Target, the XisI protein of Cuspidothrix issatschenkoi: MDRIETYRNMIRNALKSYLDISYANANIRNRAAFDSESDQYLIISEGWAEKKHLHSCLIHIEIINGKVWIQCDNTEYGVANELMQSGIPKEDIVLGFHEPNVRQYTGFAVA

Starting design, a 93-residue minibinder: SEANEEKFYEAIKDEIDEILKKVGIDPDSVSEEEKKAMAKRMNSGNSVANVFPPPPGFKYISVIEQEGYVVLALRDEKGKTYVREIELVPLNQ

Co-folded model of the target and the binder:
């Protein structure tokens, strides 16, 4: 299995763990939209808290030029930490939600 | 490293101040020590969730950010998960 296909599997596995979260006081669920043709990996939180419709990106990951870009991450633990612990080298992970000048201080790749 | 953490904080401290304003907190009312603690929590990427300490007896898991409010995902001591809404009231409005 080539390196990029390994990364795709690791991304899918890391993101699937968010799909089984349920809430005692709200009808909110996480939904996956994974497309390996464009290498777009999204978790959307959608539902209702009381009368309010909630629809937001929880996580957005894409693969660009052989590196894993985390464009959105609204989790407490951090998806980058999960991916690194799964075996993706930190030099292949980019925290895309940070301004470029910040990325040099994160320990992950700049681009 | 401690030097890298300081450079990270210096690079994002304006972002921290903007987040505090977004949730109605005067940045000048927050100590440098607390802002540095916020910076350490921002490695996950959700800047709004990282400024809210969980209530006693809870820990939070994630956040759902919408225009005008934030919904925090919280877990209690029994392992049950709840949401808490926080209305965003910008200071400069």
């Amino acid at each position: 299995m080539d390196r990029i296909e390994t990364y795709r599997n690791m991304i899918r596995n890391a993101l699937k763990s968010y799909l089984d979260i349920s809430y005692a006081n709200a009808n909110i669920r996480n939904r996956a939209a994974f497309d390996s043709e464009s290498d777009q990996y999204l978790i959307i939180s959608e539902g209702w808290a009381e009368k309010k419709h909630l629809h937001s990106c929880l996580i957005h990951i894409e693969i660009i030029n052989g590196k894993v870009w985390i464009q959105c991450d609204n989790t407490e633990y951090g998806v980058a930490n999960e991916l690194m612990q799964s075996g993706i080298p930190k030099e292949d992970i980019v925290l895309g939600f940070h301004e470029p000048n910040v990325r040099q201080y994160t320990g992950f790749a700049v681009a | 490293s401690e030097a890298n953490e300081e450079k990270f904080y210096e690079a994002i401290k304006d972002e921290i101040d903007e987040i505090l304003k977004k949730v109605g907190i005067d940045p000048d009312s927050v100590s440098e020590e607390e802002k540095k603690a916020m910076a350490k929590r921002m490695n996950s990427g959700n800047s709004v969730a990282n400024v809210f300490p969980p209530p006693p007896g809870f820990k939070y898991i994630s956040v759902i950010e919408q225009e005008g409010y934030v919904v925090l995902a919280l877990r209690d001591e029994k392992g049950k998960t709840y949401v808490r809404e926080i209305e965003l009231v910008p200071l400069n409005q």

The binder's first helix lies against target H98, V102, Y105 and T106. Its first strand runs along target N74 and E76, its second meets target K52 and L54, and its third follows the target loop from Y23 to A26. All structures and binding effects here are computed, not measured, and may be mistaken.

## Variant 1

Binder loop residue N46 rests against target N74. Is N46Q better, worse or a tie?

Prediction: A tie. Glutamine reaches target C72, D73 and F97 and hydrogen-bonds to the D73 backbone. Binder I64 leaves target L54, which may offset the gain. The starting design remains the running best.

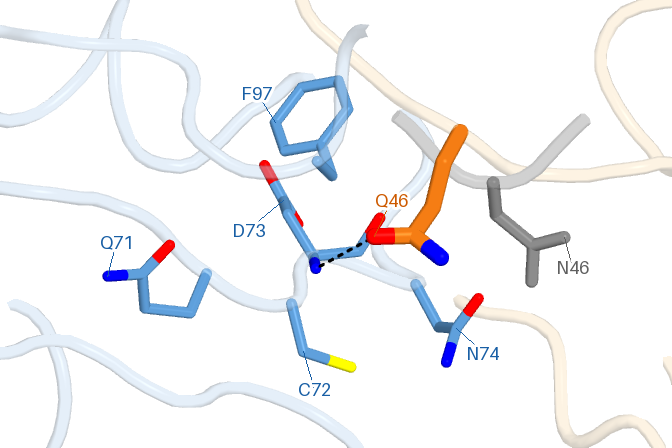
N46Q near target C72, D73 and F97, with the old side chain gray, the new one orange and target residues blue. Only one of the repeated predictions is pictured each time, with dashes for its possible hydrogen bonds; the text follows the consensus of the predictions, so the two can differ.

## Variant 2

Binder K7, in the first helix, touches target Y105; K80, in the third strand, grazes target A24. Does K7Y+K80M improve binding, or is it a liability?

Prediction: Neither; it's neutral. Both replacements keep the same partners, suggesting that a ring adds little beside target Y105.

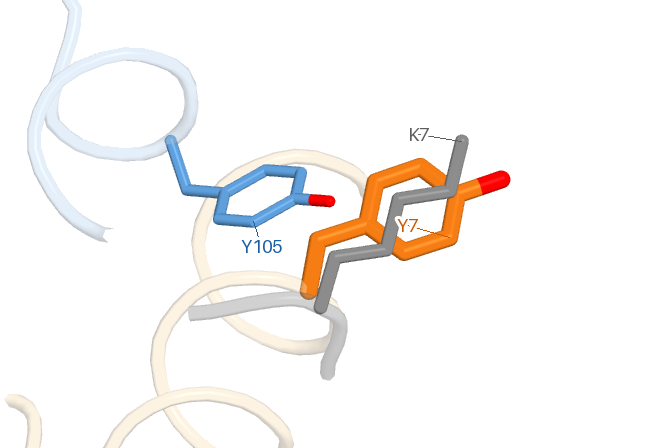
K7Y beside target Y105.

## Variant 3

Binder Q66, in the first strand, contacts target L54 and H55, while third-strand E85 forms a salt bridge with target K52. How does Q66N+E85P rate?

Prediction: Neutral, most likely. The shorter amide hydrogen-bonds to the target H53 backbone, and proline makes no lasting contact. The salt bridge appears dispensable.

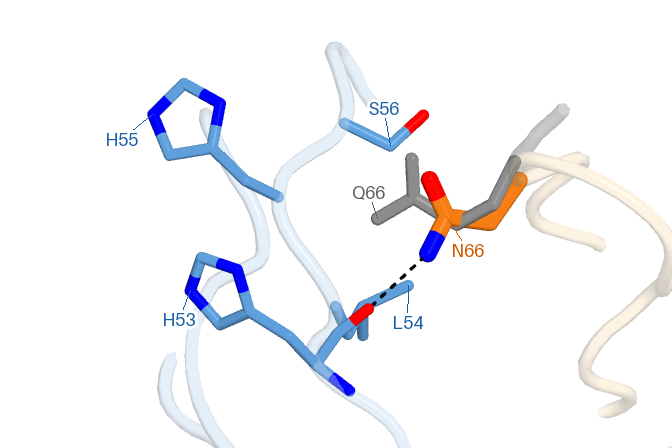
Q66N beside target H53, L54 and H55.

## Variant 4

Binder T81, in the third strand, touches target Y23 and bonds backbone to backbone with target A24; binder E85 pairs with target K52. Does T81I+E85P make binding less effective?

Prediction: No; equally effective. The salt bridge goes, but isoleucine, branched like threonine, preserves the contacts of position 81. The hydroxyl seems unnecessary.

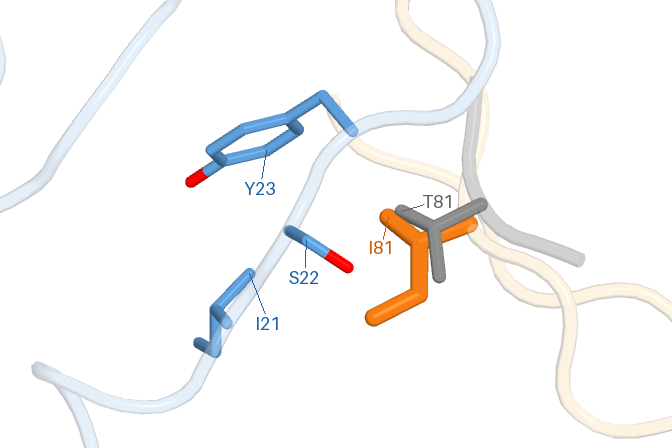
T81I near target I21 and Y23.

## Variant 5

Binder loop residue S44 only brushes the target around D73, G78 and F97. Is S44V better, worse or a tie?

Prediction: A tie. Valine reaches target N81 and F108, but these added contacts bring no clear advantage.

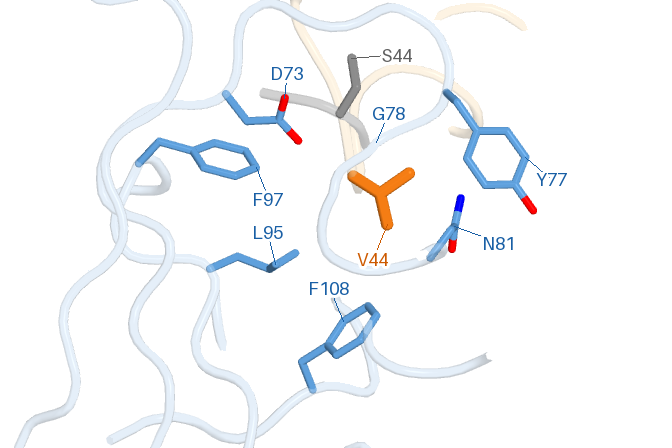
S44V near target N81, F97 and F108.

## Variant 6

Binder Y60, in the first strand, lies against target E76; third-strand V83 touches target Y23 and A26. Does Y60R+V83I help or hinder binding?

Prediction: It helps greatly, and becomes the running best. Arginine adds a salt bridge to target E76, and isoleucine extends to target I28, although binder E85 loses its salt bridge. Charge pairing and fuller hydrophobic contact may both contribute; their shares cannot be separated.

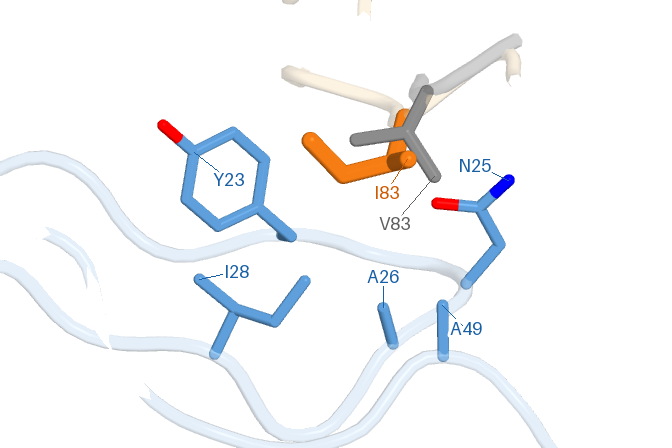
V83I among target Y23, A26 and I28.

## Variant 7

Binder N46 now hydrogen-bonds to the target T75 backbone, and first-strand S62 skims target L58 and N74 to E76. How does N46S+S62A rate?

Prediction: Probably neutral. Both smaller residues make only glancing contact, so the lost hydrogen bond seems to matter little.

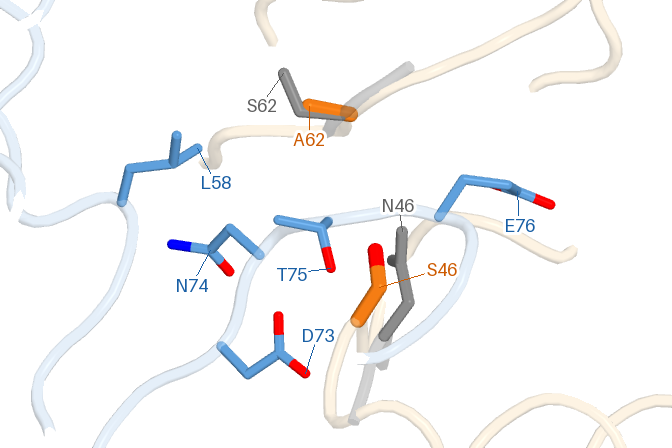
N46S+S62A near target L58, N74 and T75.

## Variant 8

Binder I64, in the first strand, sits against target S56, L58 and N74. Does I64W weaken binding?

Prediction: No; it is about the same. Tryptophan keeps target S56 and N74 but gives up L58, so its bulk apparently finds no extra surface to use.

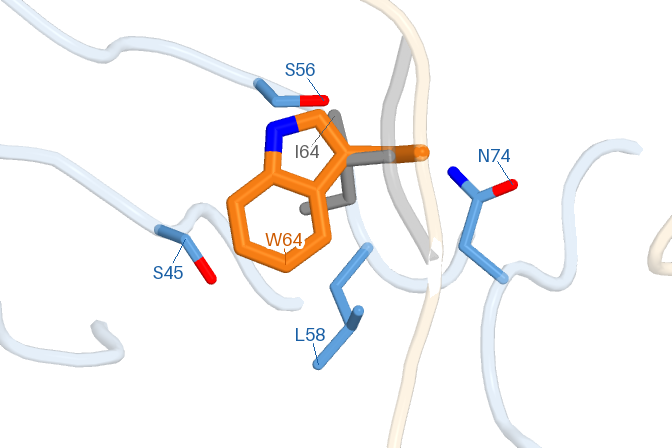
I64W beside target S56, L58 and N74.

## Variant 9

Binder Y69, in the second strand, leans on target K52, and binder T81 touches target I21 and Y23. Is Y69E+T81S better, worse or a tie?

Prediction: Worse. Glutamate forms a salt bridge with target K52, but serine loses target I21, and binder I64 loses target L58 and N74. The charge pair may not repay the looser fit.

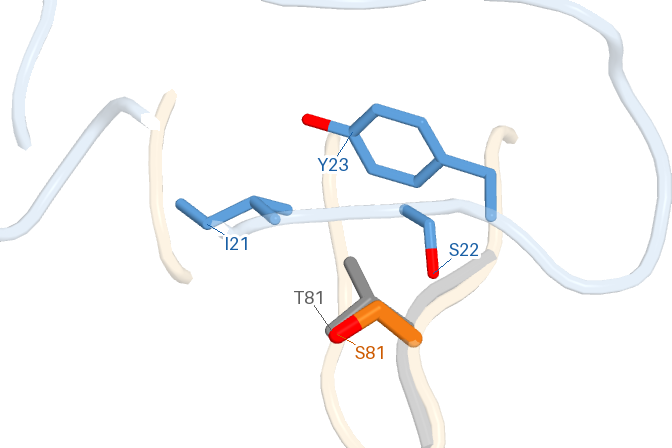
T81S near target I21 and Y23.

## Variant 10

Binder R41, in the second helix, has no stable target partner. Is R41E an improvement or a liability?

Prediction: Neither. Glutamate also stays clear of the target, which probably explains why reversing the charge is tolerated.

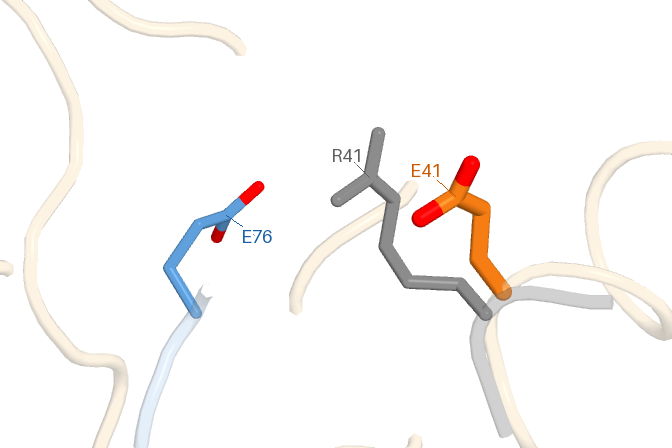
R41E with target E76.

## Variant 11

Binder I61, in the first strand, bonds through its backbone to target E76, and binder K80 grazes target A24. How does I61K+K80F rate?

Prediction: Very harmful, most likely. The backbone bond survives, but phenylalanine finds no partner and binder R60 loses its salt bridge to target E76. A neighbouring positive charge may disturb that arginine, though neither mutation is tested alone.

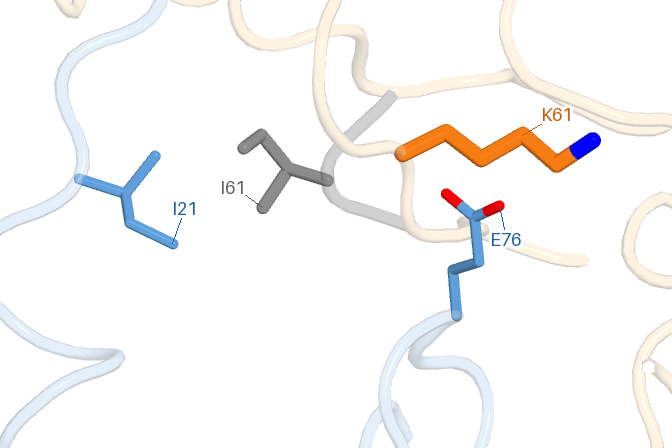
I61K with target I21 and E76.

## Variant 12

Binder Y82, in the third strand, covers target A24 and N25. Does Y82T make binding less effective?

Prediction: Yes, far less effective. Threonine retains only target N25, and binder I64 and Q66 also lose contacts. The ring probably helps seat the whole sheet against the target.

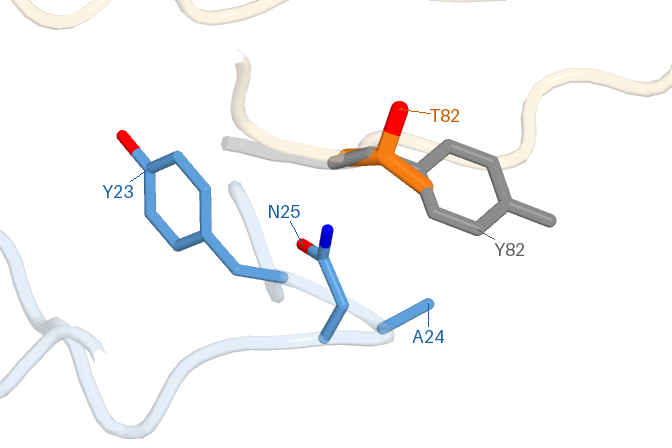
Y82T beside target A24 and N25.

## Variant 13

Binder Q66 hydrogen-bonds to the backbone of target H53 and H55 and touches target L54. Is Q66K better, worse or a tie?

Prediction: A tie. Lysine bonds to target S56 instead, and binder E85 regains its salt bridge with target K52, plausibly an even exchange.

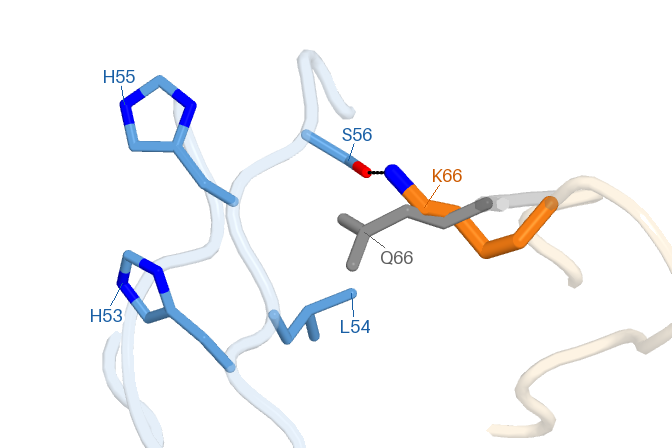
Q66K near target H53, H55 and S56.

## Variant 14

Binder R75, in the second strand, brushes target I21, while binder T81 contacts target I21 and Y23. Does R75W+T81Y improve binding, or is it a liability?

Prediction: It's a major liability. Tyrosine keeps threonine's partners, tryptophan makes no lasting contact, and binder I64 shifts toward target I28 and S45. The large rings may displace the sheet, but the contacts leave the cause unclear.

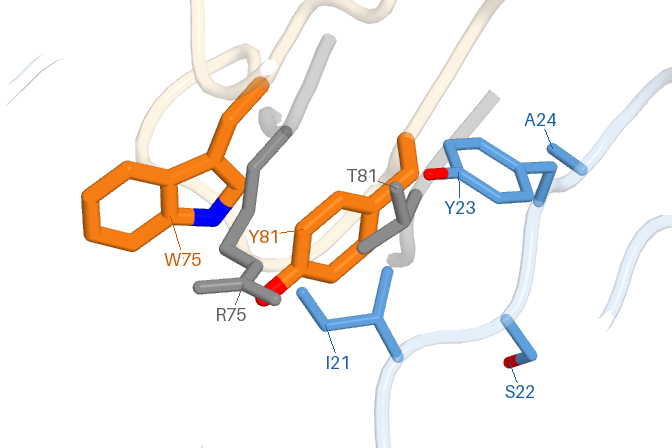
R75W+T81Y near target I21, Y23 and A24.

## Variant 15

Binder F8, in the first helix, nestles among target H98, V102, Y105 and T106. How does F8Y rate?

Prediction: Neutral, most likely. Tyrosine keeps all these partners, suggesting that the ring matters more than the added hydroxyl.

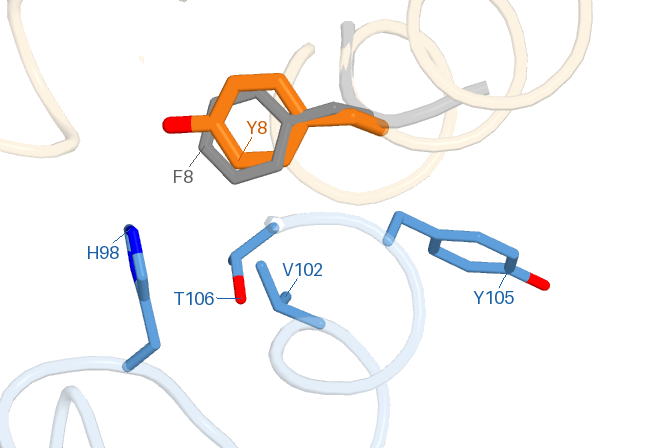
F8Y among target H98, V102, Y105 and T106.

## Variant 16

Binder N43, in the second helix, touches target T106 and hydrogen-bonds to its backbone. Does N43V make binding less effective?

Prediction: No, more effective, and N43V joins the running best. Valine still touches target T106, its backbone bonds to target H98, and binder N4 reaches target Y105. A compact nonpolar side chain may settle here better than an amide.

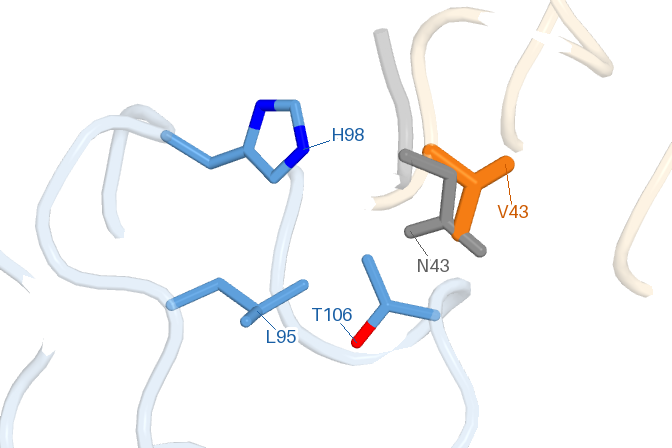
N43V near target L95, H98 and T106.

## Variant 17

Binder S44 lightly touches the target around N81 and F97, and binder N46 hydrogen-bonds to target N74. Is S44V+N46Q better, worse or a tie?

Prediction: Worse. Valine meets target F108, and glutamine trades target N74 for C72, D73 and F97. Each was neutral alone in the starting design, so the loop may struggle to accommodate both beside binder V43.

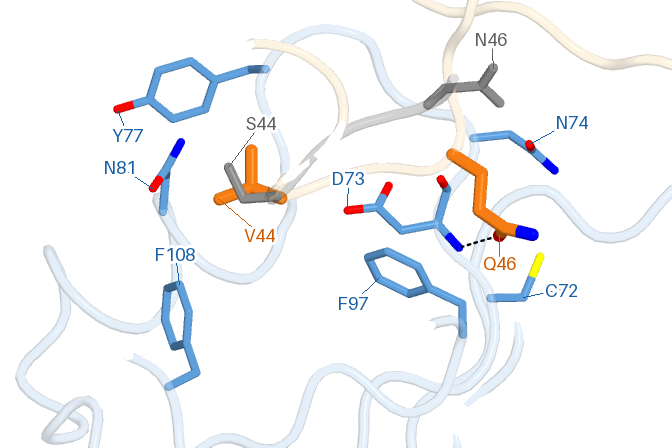
S44V+N46Q near target D73, N74, F97 and F108.

## Variant 18

Binder S44 makes only faint contact with target D73, G78, N81, L95 and F97. Does S44Y help or hinder binding?

Prediction: It hinders. Tyrosine reaches target N81 and F108, as valine alone did without penalty, so the larger ring may crowd this spot.

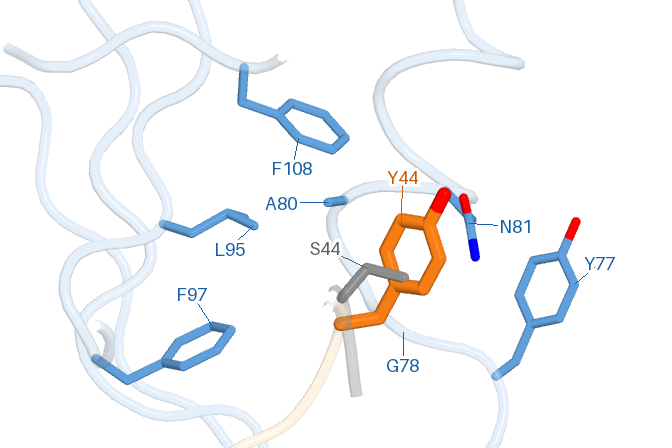
S44Y near target N81, F97 and F108.

## The final design

The best design overall carries Y60R+V83I+N43V and is predicted to bind far better than the start: SEANEEKFYEAIKDEIDEILKKVGIDPDSVSEEEKKAMAKRMVSGNSVANVFPPPPGFKRISVIEQEGYVVLALRDEKGKTYIREIELVPLNQ

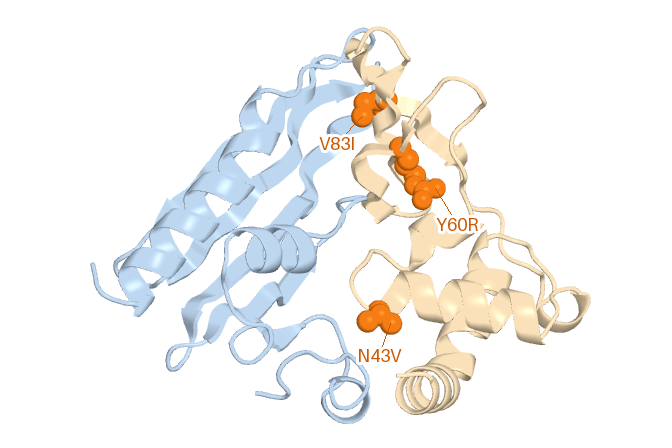
The final complex, with the target pale blue, the binder pale orange and the side chains of Y60R+V83I+N43V as orange spheres.

## What this target wants

The predictions favor a sheet held by backbone hydrogen bonds, from binder I61 and V63 to target E76 and N74, and from binder T81 and I83 to target A24 and N25. On that frame they favor arginine at 60, facing target E76, together with isoleucine at 83, facing target Y23, A26 and I28. They also favor keeping tyrosine at 82. In the helices, phenylalanine or tyrosine suits binder position 8, and a small nonpolar residue suits 43, both beside target H98 and T106.

Binder positions 7, 41, 64, 66 and 85 tolerate the replacements tried. The predictions argue against shrinking Y82 to threonine or placing a large ring at 44. They also disfavor I61K+K80F, R75W+T81Y, Y69E+T81S and S44V+N46Q, though no single mutation in those pairs can be blamed.